Biochemist: The target is a Nocardia protein of peptidase inhibitor family I36, possibly one domain of it: MTSAPATAASFDCPGGTFCGWDGPEGRGAMIVQVDASCVLHDIGNGGVGDRLTSYWNRTGTTVGLYNWTGDYWQLLQSVPDDHRGTLPHDVDNLTDAVSVCD

The starting design is a 93-residue minibinder: QEVFSDAFFRRYERIIERRFPGLEVDLRRLYRDHMALSPEERERIAGELRAEVKRDGELKALAADLHLLYKGYSAEKQRNLNQAAFTWLLKNR

The two are predicted to dock like this:
């Protein structure tokens, strides 16, 4: 009997959404899944928002990644539609919100 | 153009009223008074405000509602106007 390691799903993200993971390259726990509504989606203060490491934007629009500074929402990075990848170190784990139709 | 128009202030005020019904605010005057302070005083206010607002879910949500309104405005303009508005809201809501 061989117990092959479970093949970790990579970039498993429904169409029409923005997905984010706490590991690189779409691996780890999916900590963010927001729909394509044209709003700034606060991805939570409950300890998951600051863990965003990788992403896939399947919303059909440009998405902005934002940091909450305490007095305004600061743009960290713009993600074109259908782009996916791992955030650079200076953005990694800073994202507090995802703005769809940005 | 980074000048806040009368229409901009009215839109901001409407968003405030939706979150805090019955509250009347003259945001243009609050902004003018805030910007008349020295840069040093504004920074002191900013520091005190950030500590208070960072733990305040209602003001954070208000800022999210303002996101589209602020499109095209510099970070400095957004910060200063929010500082004026949020300082007043903390005292009056």
């Amino acid at each position: 009997m061989t117990s092959a390691p479970a093949t970790a799903a990579s970039f498993d993200c429904p169409g029409g959404t923005f997905c984010g993971w706490d590991g690189p390259e779409g691996r780890g726990a999916m900590i963010v899944q927001v729909d394509a509504s044209c709003v700034l989606h606060d991805i939570g203060n409950g300890g998951v928002g600051d863990r965003l490491t990788s992403y896939w934007n399947r919303t059909g629009t440009t998405v902005g990644l934002y940091n909450w500074t305490g007095d305004y929402w600061q743009l960290l990075q713009s993600v074109p539609d259908d782009h996916r990848g791992t955030l650079p170190h200076d953005v990694d784990n800073l994202t507090d919100a995802v703005s769809v139709c940005d | 153009q980074e000048v806040f128009s009368d229409a901009f202030f009215r839109r901001y005020e409407r968003i405030i009223e939706r979150r805090f019904p019955g509250l009347e605010v003259d945001l243009r005057r609050l902004y003018r008074d805030h910007m008349a302070l020295s840069p040093e005083e504004r920074e002191r206010i900013a520091g005190e405000l950030r500590a208070e607002v960072k733990r305040d879910g209602e003001l954070k949500a208000l800022a999210a509602d303002l996101h589209l309104l602020y499109k095209g405005y510099s970070a400095e303009k957004q910060r200063n106007l929010n500082q004026a508005a949020f300082t007043w809201l903390l005292k009056n809501r």

How does it sit?

Structural biologist: Binder helices 3 and 5 flank the target's loop from T69 to Y72, while helix 4 lies across strands bearing L40, D42, Y66, W68, W73 and S99. Structures and outcomes here are computed, not measured, with each effect resting on a prediction model's rating of the interface. Each mutant is built on the running best, and its mutations are kept only if it ranks better.

Biochemist: What about K60->M with A63->L, in helix 4?

Structural biologist: K60 salt-bridges target D42, hydrogen-bonds to N45 and lies against W68 and W73; A63 also touches W68. The mutant ranks far worse. It has no reliable pose, so lost charge pairing and crowding are only guesses.

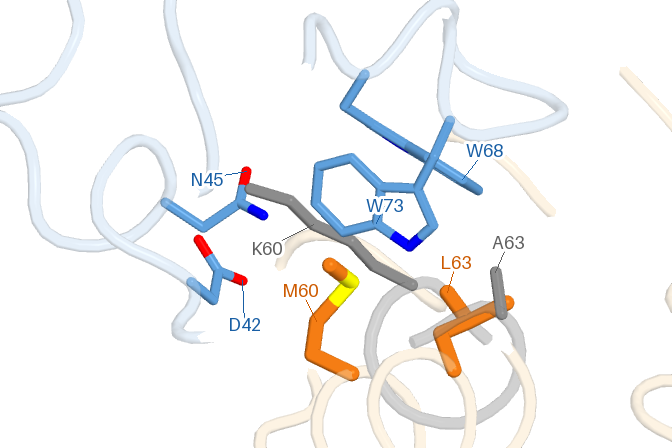
K60->M and A63->L near target D42, N45, W68 and W73, with old side chains gray, new ones orange and target residues blue. Throughout, dashed lines are the polar contacts of just the one model drawn; the text goes by what most predictions agree on, which may be fewer bonds.

Biochemist: And K54->M with L68->M?

Structural biologist: K54, in helix 3, grazes target W68; binder L68, in helix 4, grazes C38. The ranking hardly moves. M54 settles against W68, but binder R50 loses its salt bridge to target D71, perhaps cancelling any gain.

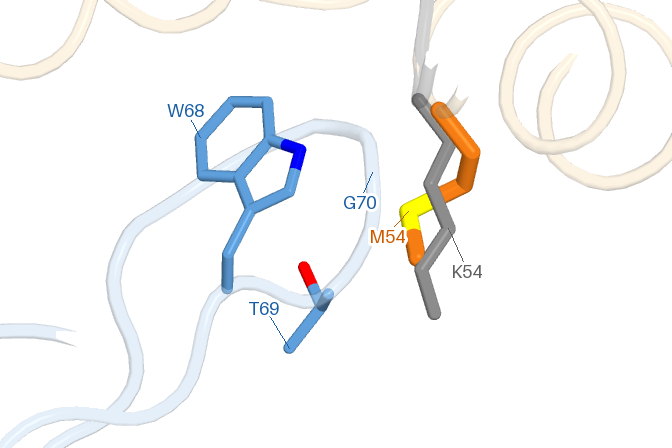
K54->M beside target W68, T69 and G70.

Biochemist: V53->I with K60->E?

Structural biologist: V53, in helix 3, brushes target W68 and G70, and K60 pairs with D42. This underperforms in silico. I53 and E60 both contact W68, but E60 puts a negative charge near D42, which probably repels it.

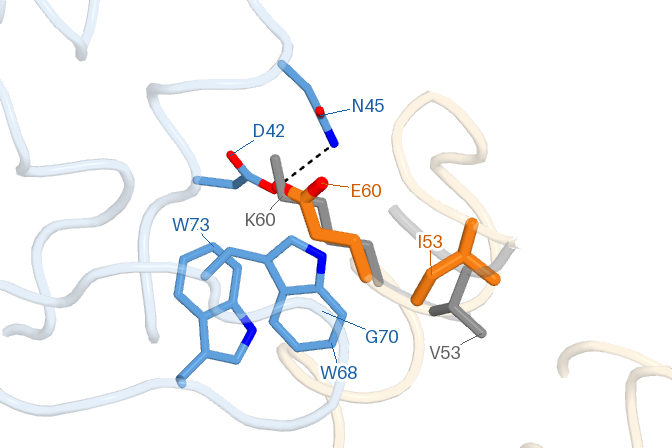
K60->E and V53->I near target D42, N45, W68, G70 and W73.

Biochemist: E48->R with L49->V?

Structural biologist: Neither helix 3 residue keeps steady contact with the target. The mutant outperforms the start in silico and becomes the running best. V49 just reaches target G70 and D71, and binder K54 gains backbone hydrogen bonding with W68. The helix may sit better, though neither mutation can be credited alone.

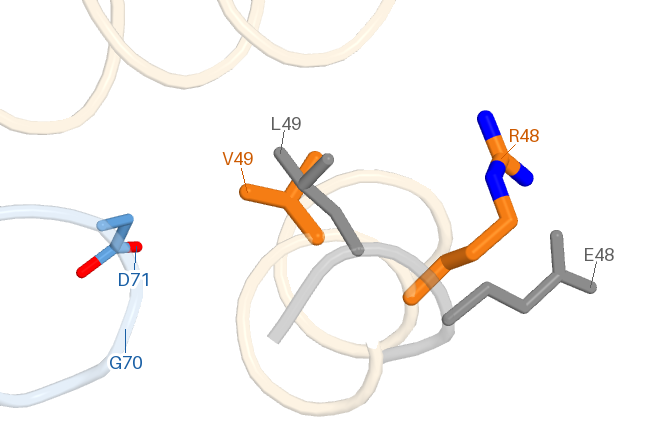
L49->V and E48->R near target G70 and D71.

Biochemist: K54->A, Y70->T and Q83->R?

Structural biologist: K54 has that bonding with target W68, binder Y70 has no lasting contact, and Q83, in helix 5, hydrogen-bonds to target D71. It ranks about the same. A54 lets go while R83 salt-bridges D71, so either these changes balance or neither matters much.

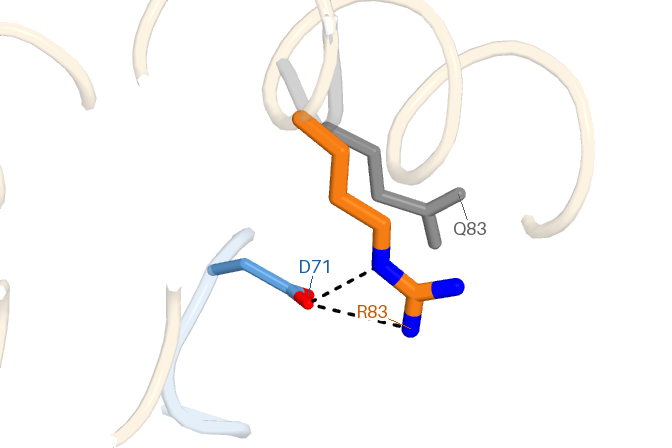
Q83->R beside target D71.

Biochemist: R50->L with F86->Y?

Structural biologist: R50, in helix 3, lies along target T69 to D71 and salt-bridges D71, which F86 touches from helix 5. It underperforms badly in silico. L50 contacts only G70, Y86 scarcely reaches D71, and K54's bonding is gone. Leaving the aspartate without its positive partner is plausibly costly.

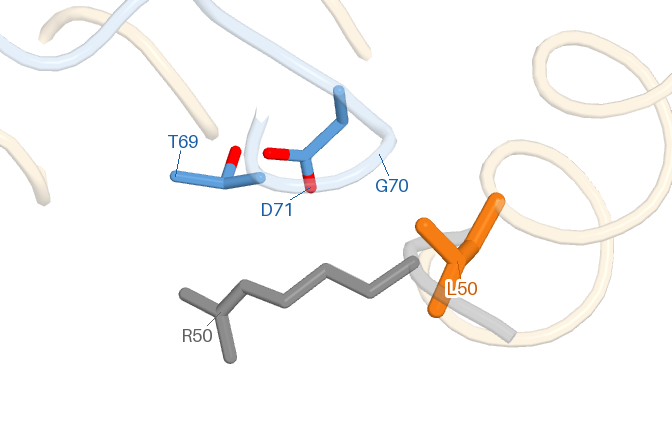
R50->L beside target T69, G70 and D71.

Biochemist: What if F86->Y comes with R19->F?

Structural biologist: F86 rests on target D71; R19, in helix 1, has no steady contact. This ranks worse. Y86 still touches D71, so the contacts don't explain it. The milder drop is consistent with R50->L adding harm in the previous mutant.

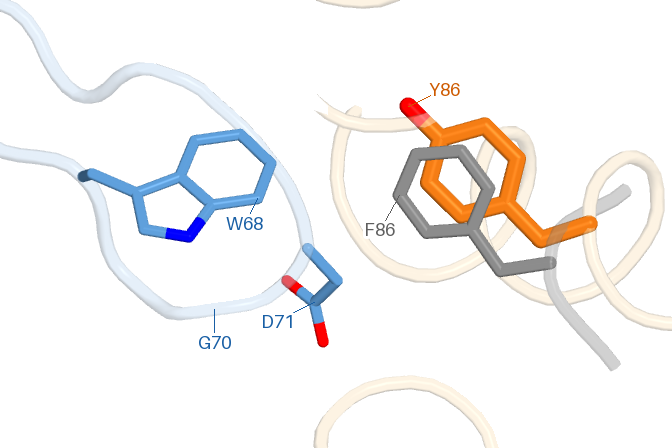
F86->Y near target W68, G70 and D71.

Biochemist: V53->S with Q78->Y?

Structural biologist: V53 now sits on target G70, and Q78, in helix 5, on Y72. The pair underperforms in silico. S53 gains a backbone hydrogen bond to W68 and Y78 stays on Y72, but binder A75 leaves Y72 and H67 loses its packing on target S99. The larger ring may displace its neighbors.

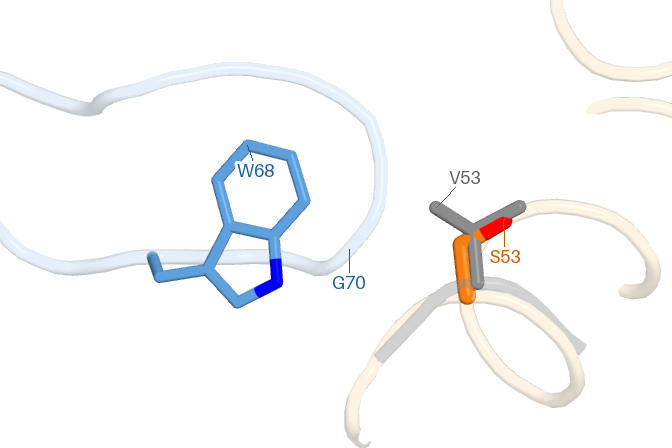
V53->S beside target W68 and G70.

Biochemist: K54->E with A64->L?

Structural biologist: K54 bonds with target W68, while A64, in helix 4, skims L40 and W73. The result ranks far worse. L64 presses on both, but E54 detaches, and binder V53, A75 and F86 lose contacts with the target loop. Since methionine and alanine seem tolerated at 54, I suspect the negative charge or the leucine's bulk.

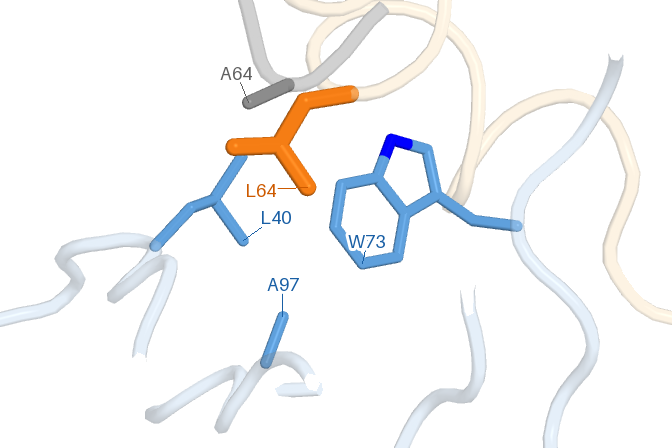
A64->L near target L40, W73 and A97.

Biochemist: G47->A, V53->G and L68->R?

Structural biologist: G47, in helix 3, has no steady contact, V53 touches target G70, and binder L68 grazes C38. This one ranks better, and all three enter the running best. G53 makes a backbone hydrogen bond to target W68, K54 shifts from W68 to T69, and R68 hydrogen-bonds to the backbone of C101. Glycine may let the helix approach more closely, but no mutation is isolated.

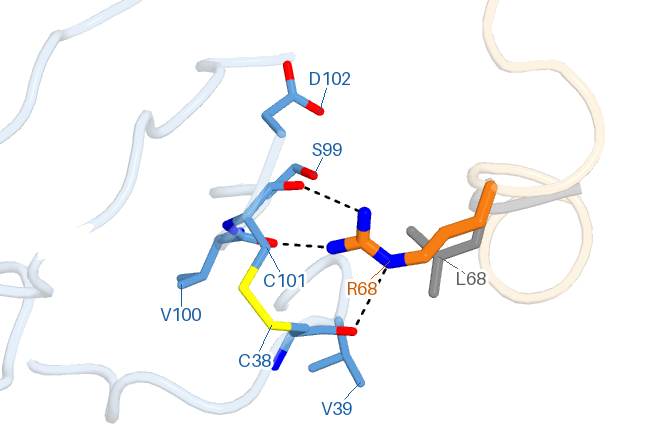
L68->R near target C38, V39 and S99 to D102.

Biochemist: L59->F with Q83->L?

Structural biologist: L59, in helix 4, brushes target W68, and Q83 hydrogen-bonds to D71. It ranks worse. L83 touches D71 but cannot bond to it, and G53's bond disappears, although binder R79 gains a salt bridge to D71. That carboxylate probably prefers a polar neighbor like glutamine or arginine.

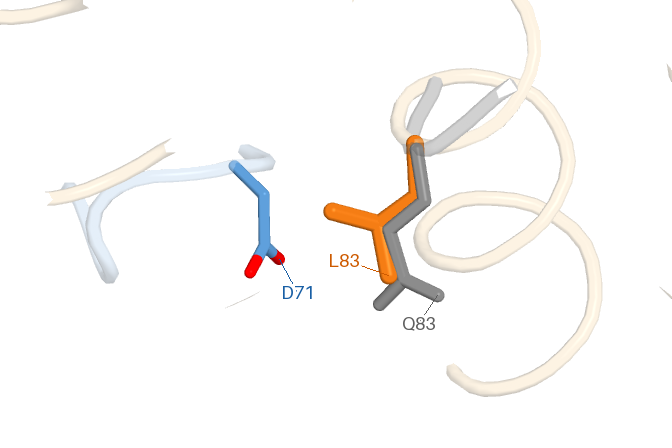
Q83->L beside target D71.

Biochemist: Q78->W, R79->Y and N82->V, all in helix 5?

Structural biologist: Q78 and R79 lie against target Y72, and N82 hydrogen-bonds to the backbone of D71. The mutant underperforms by a wide margin in silico. Both rings touch Y72 and Y79 bonds to D71, but V82 cannot replace the asparagine's bond, and A75 leaves Y72. Lost bonding and crowding could both contribute.

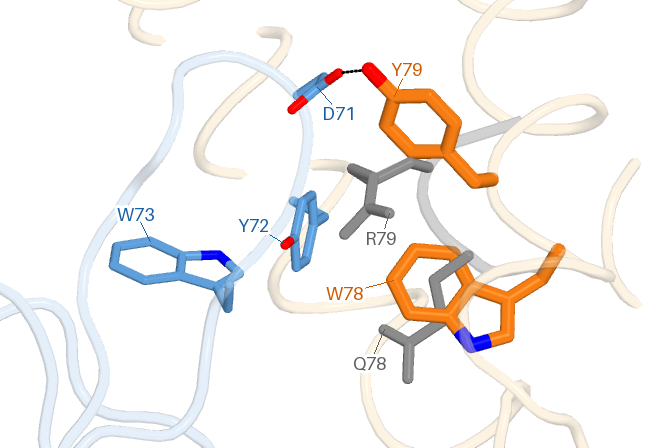
R79->Y and Q78->W near target D71, Y72 and W73.

Biochemist: L59->P with R68->Y?

Structural biologist: L59 grazes target W68, and R68 bonds to the C101 backbone. It ranks far worse, with no dependable pose. Proline lacks the amide hydrogen that helices use, so it may disrupt helix 4; the tyrosine's share is unknown.

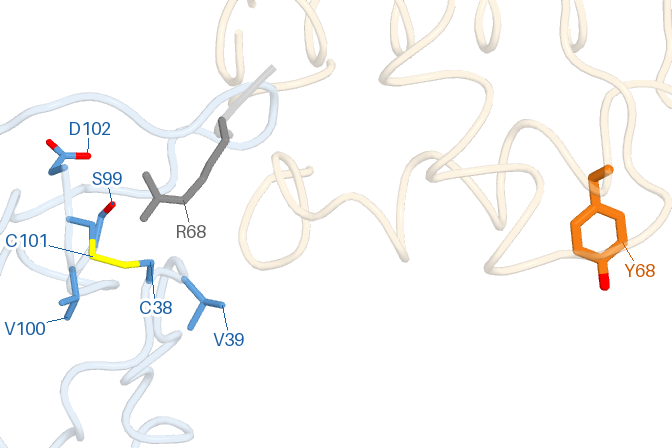
R68->Y, laid onto the earlier design's pose, near target C38, V39 and S99 to D102.

Biochemist: A63->W, R68->V and Q78->L?

Structural biologist: They touch target W68, C101 and Y72, respectively. In silico, the trio underperforms heavily. W63 contacts W68, D71, Y72 and W73, yet V68 and L78 disengage and N82 loses its bond. The tryptophan may act as a wedge, which would fit the earlier drop involving A63->L.

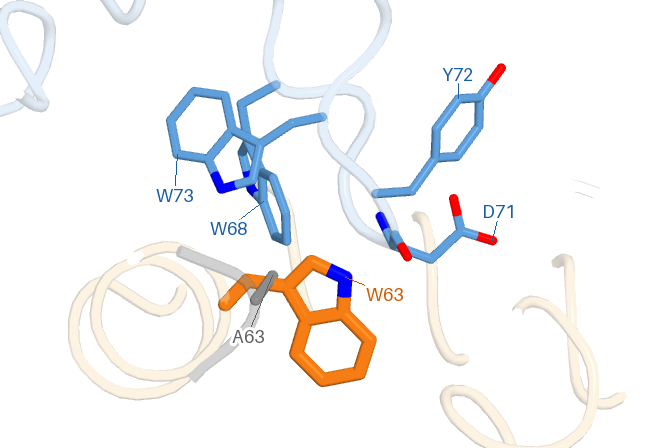
A63->W among target W68, D71, Y72 and W73.

Biochemist: R68->M with K71->N?

Structural biologist: R68 bonds to target C101, and K71, in a binder loop, brushes D102. It ranks level with the running best. Neither replacement holds a contact, suggesting these interactions are dispensable.

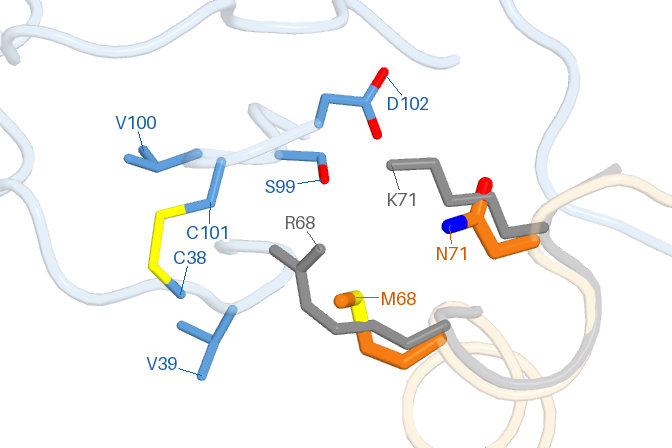
R68->M and K71->N near target C38, V39 and S99 to D102.

Biochemist: R68->Q with N80->D?

Structural biologist: R68 has its C101 bond; N80, in helix 5, has no steady partner. The ranking is essentially unchanged. Q68 only grazes target C101, and binder R79 gains a hydrogen bond to Y72. So R68's earlier arrival probably contributes less than G47->A or V53->G.

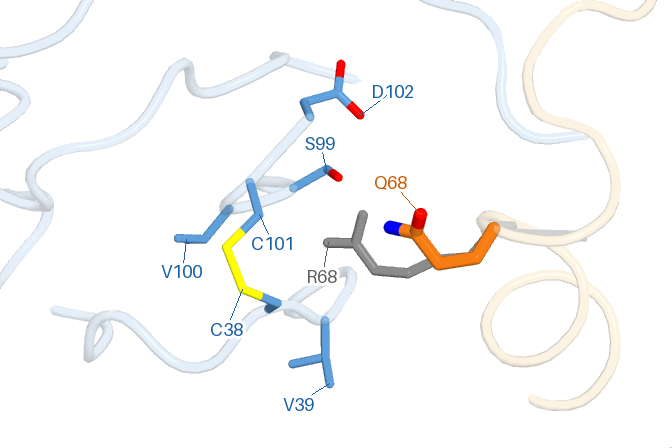
R68->Q near target C38, V39 and S99 to D102.

Biochemist: R50->H, G53->M and K60->F?

Structural biologist: R50 and K60 salt-bridge target D71 and D42, and G53 bonds to W68. This ranks far worse. H50 bonds to the T69 backbone, M53 touches W68, and F60 spreads over D42, N45, W68 and W73. That packing apparently cannot make up for the lost salt bridges and glycine bond.

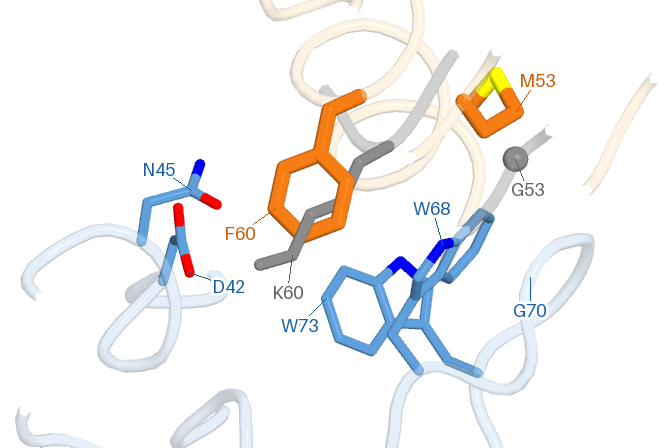
K60->F and G53->M near target D42, N45, W68, G70 and W73.

Biochemist: G53->M, L59->Y and H67->Q?

Structural biologist: G53 bonds to target W68 and L59 grazes it. H67, in helix 4, nestles against L40, Y66 and S99, hydrogen-bonding to S99 and D102. The mutant underperforms sharply in silico. Q67 bonds to Y66 and S99 but misses D102, Y59 has no steady contact, and M53 again trades a backbone bond for packing. Any of these could contribute.

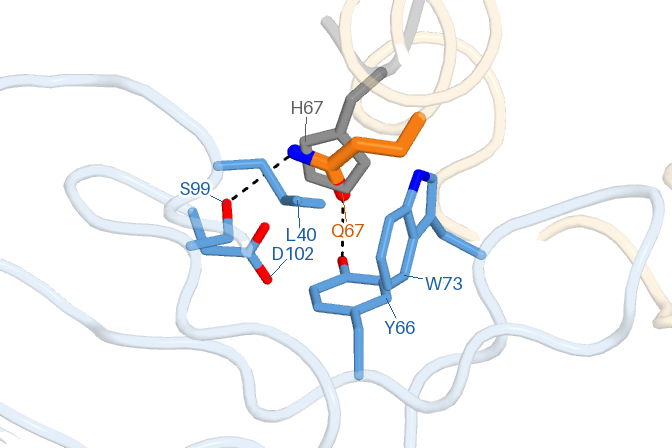
H67->Q among target L40, Y66, W73, S99 and D102.

Biochemist: G53->I with H67->V?

Structural biologist: G53 bonds to target W68, and H67 to S99 and D102. It ranks worse. I53 touches W68 and D71, and V67 touches L40, Y66 and W73, but those hydrogen bonds vanish. Hydrophobic contact seems a poor substitute here.

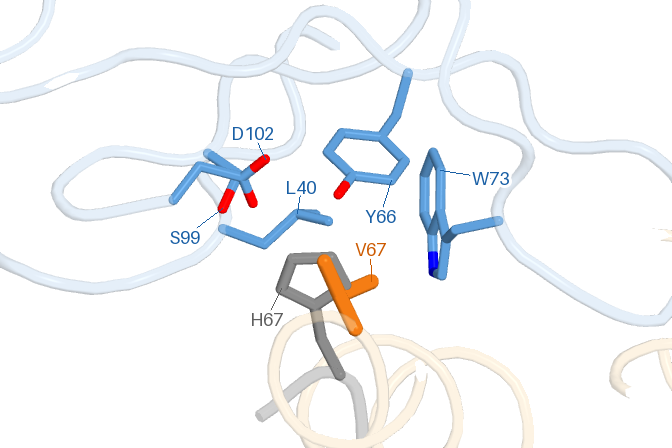
H67->V among target L40, Y66, W73, S99 and D102.

Biochemist: Which design is best overall?

Structural biologist: The one carrying G47->A, E48->R, L49->V, V53->G and L68->R, which ranks far better than the start and has a confidently predicted interface: QEVFSDAFFRRYERIIERRFPGLEVDLRRLYRDHMALSPEERERIAARVRAEGKRDGELKALAADLHRLYKGYSAEKQRNLNQAAFTWLLKNR

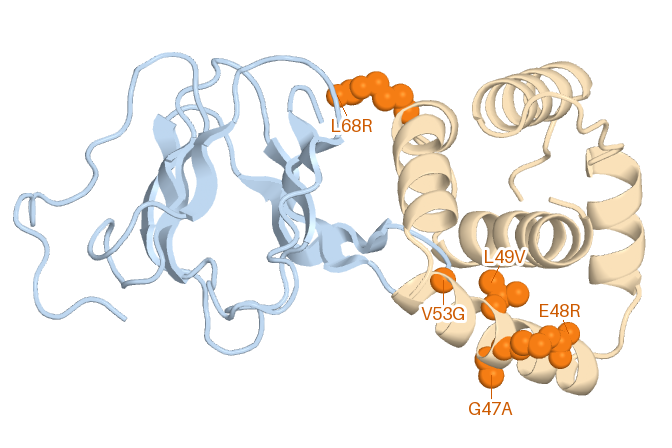
The final complex, with the target pale blue, the binder pale orange and side chains differing from the start as orange spheres.

Biochemist: So what does this target want?

Structural biologist: The predictions favor positive charges at binder 50 and 60, facing target D71 and D42, and small residues at 53, 63 and 64 near W68 and W73, notably glycine at 53. They favor histidine at 67, combining packing on L40 and Y66 with bonds to S99 and D102. In helix 5, they favor hydrogen-bond donors at 82 and 83 and phenylalanine at 86 around D71, with A75, Q78 and R79 against Y72. Binder 68 accepts several flexible side chains.

Because the mutations come in groups, these preferences are inferences. The predictions disfavor acidic residues at 54 and 60, proline in helix 4, and trading polar partners for hydrophobic bulk.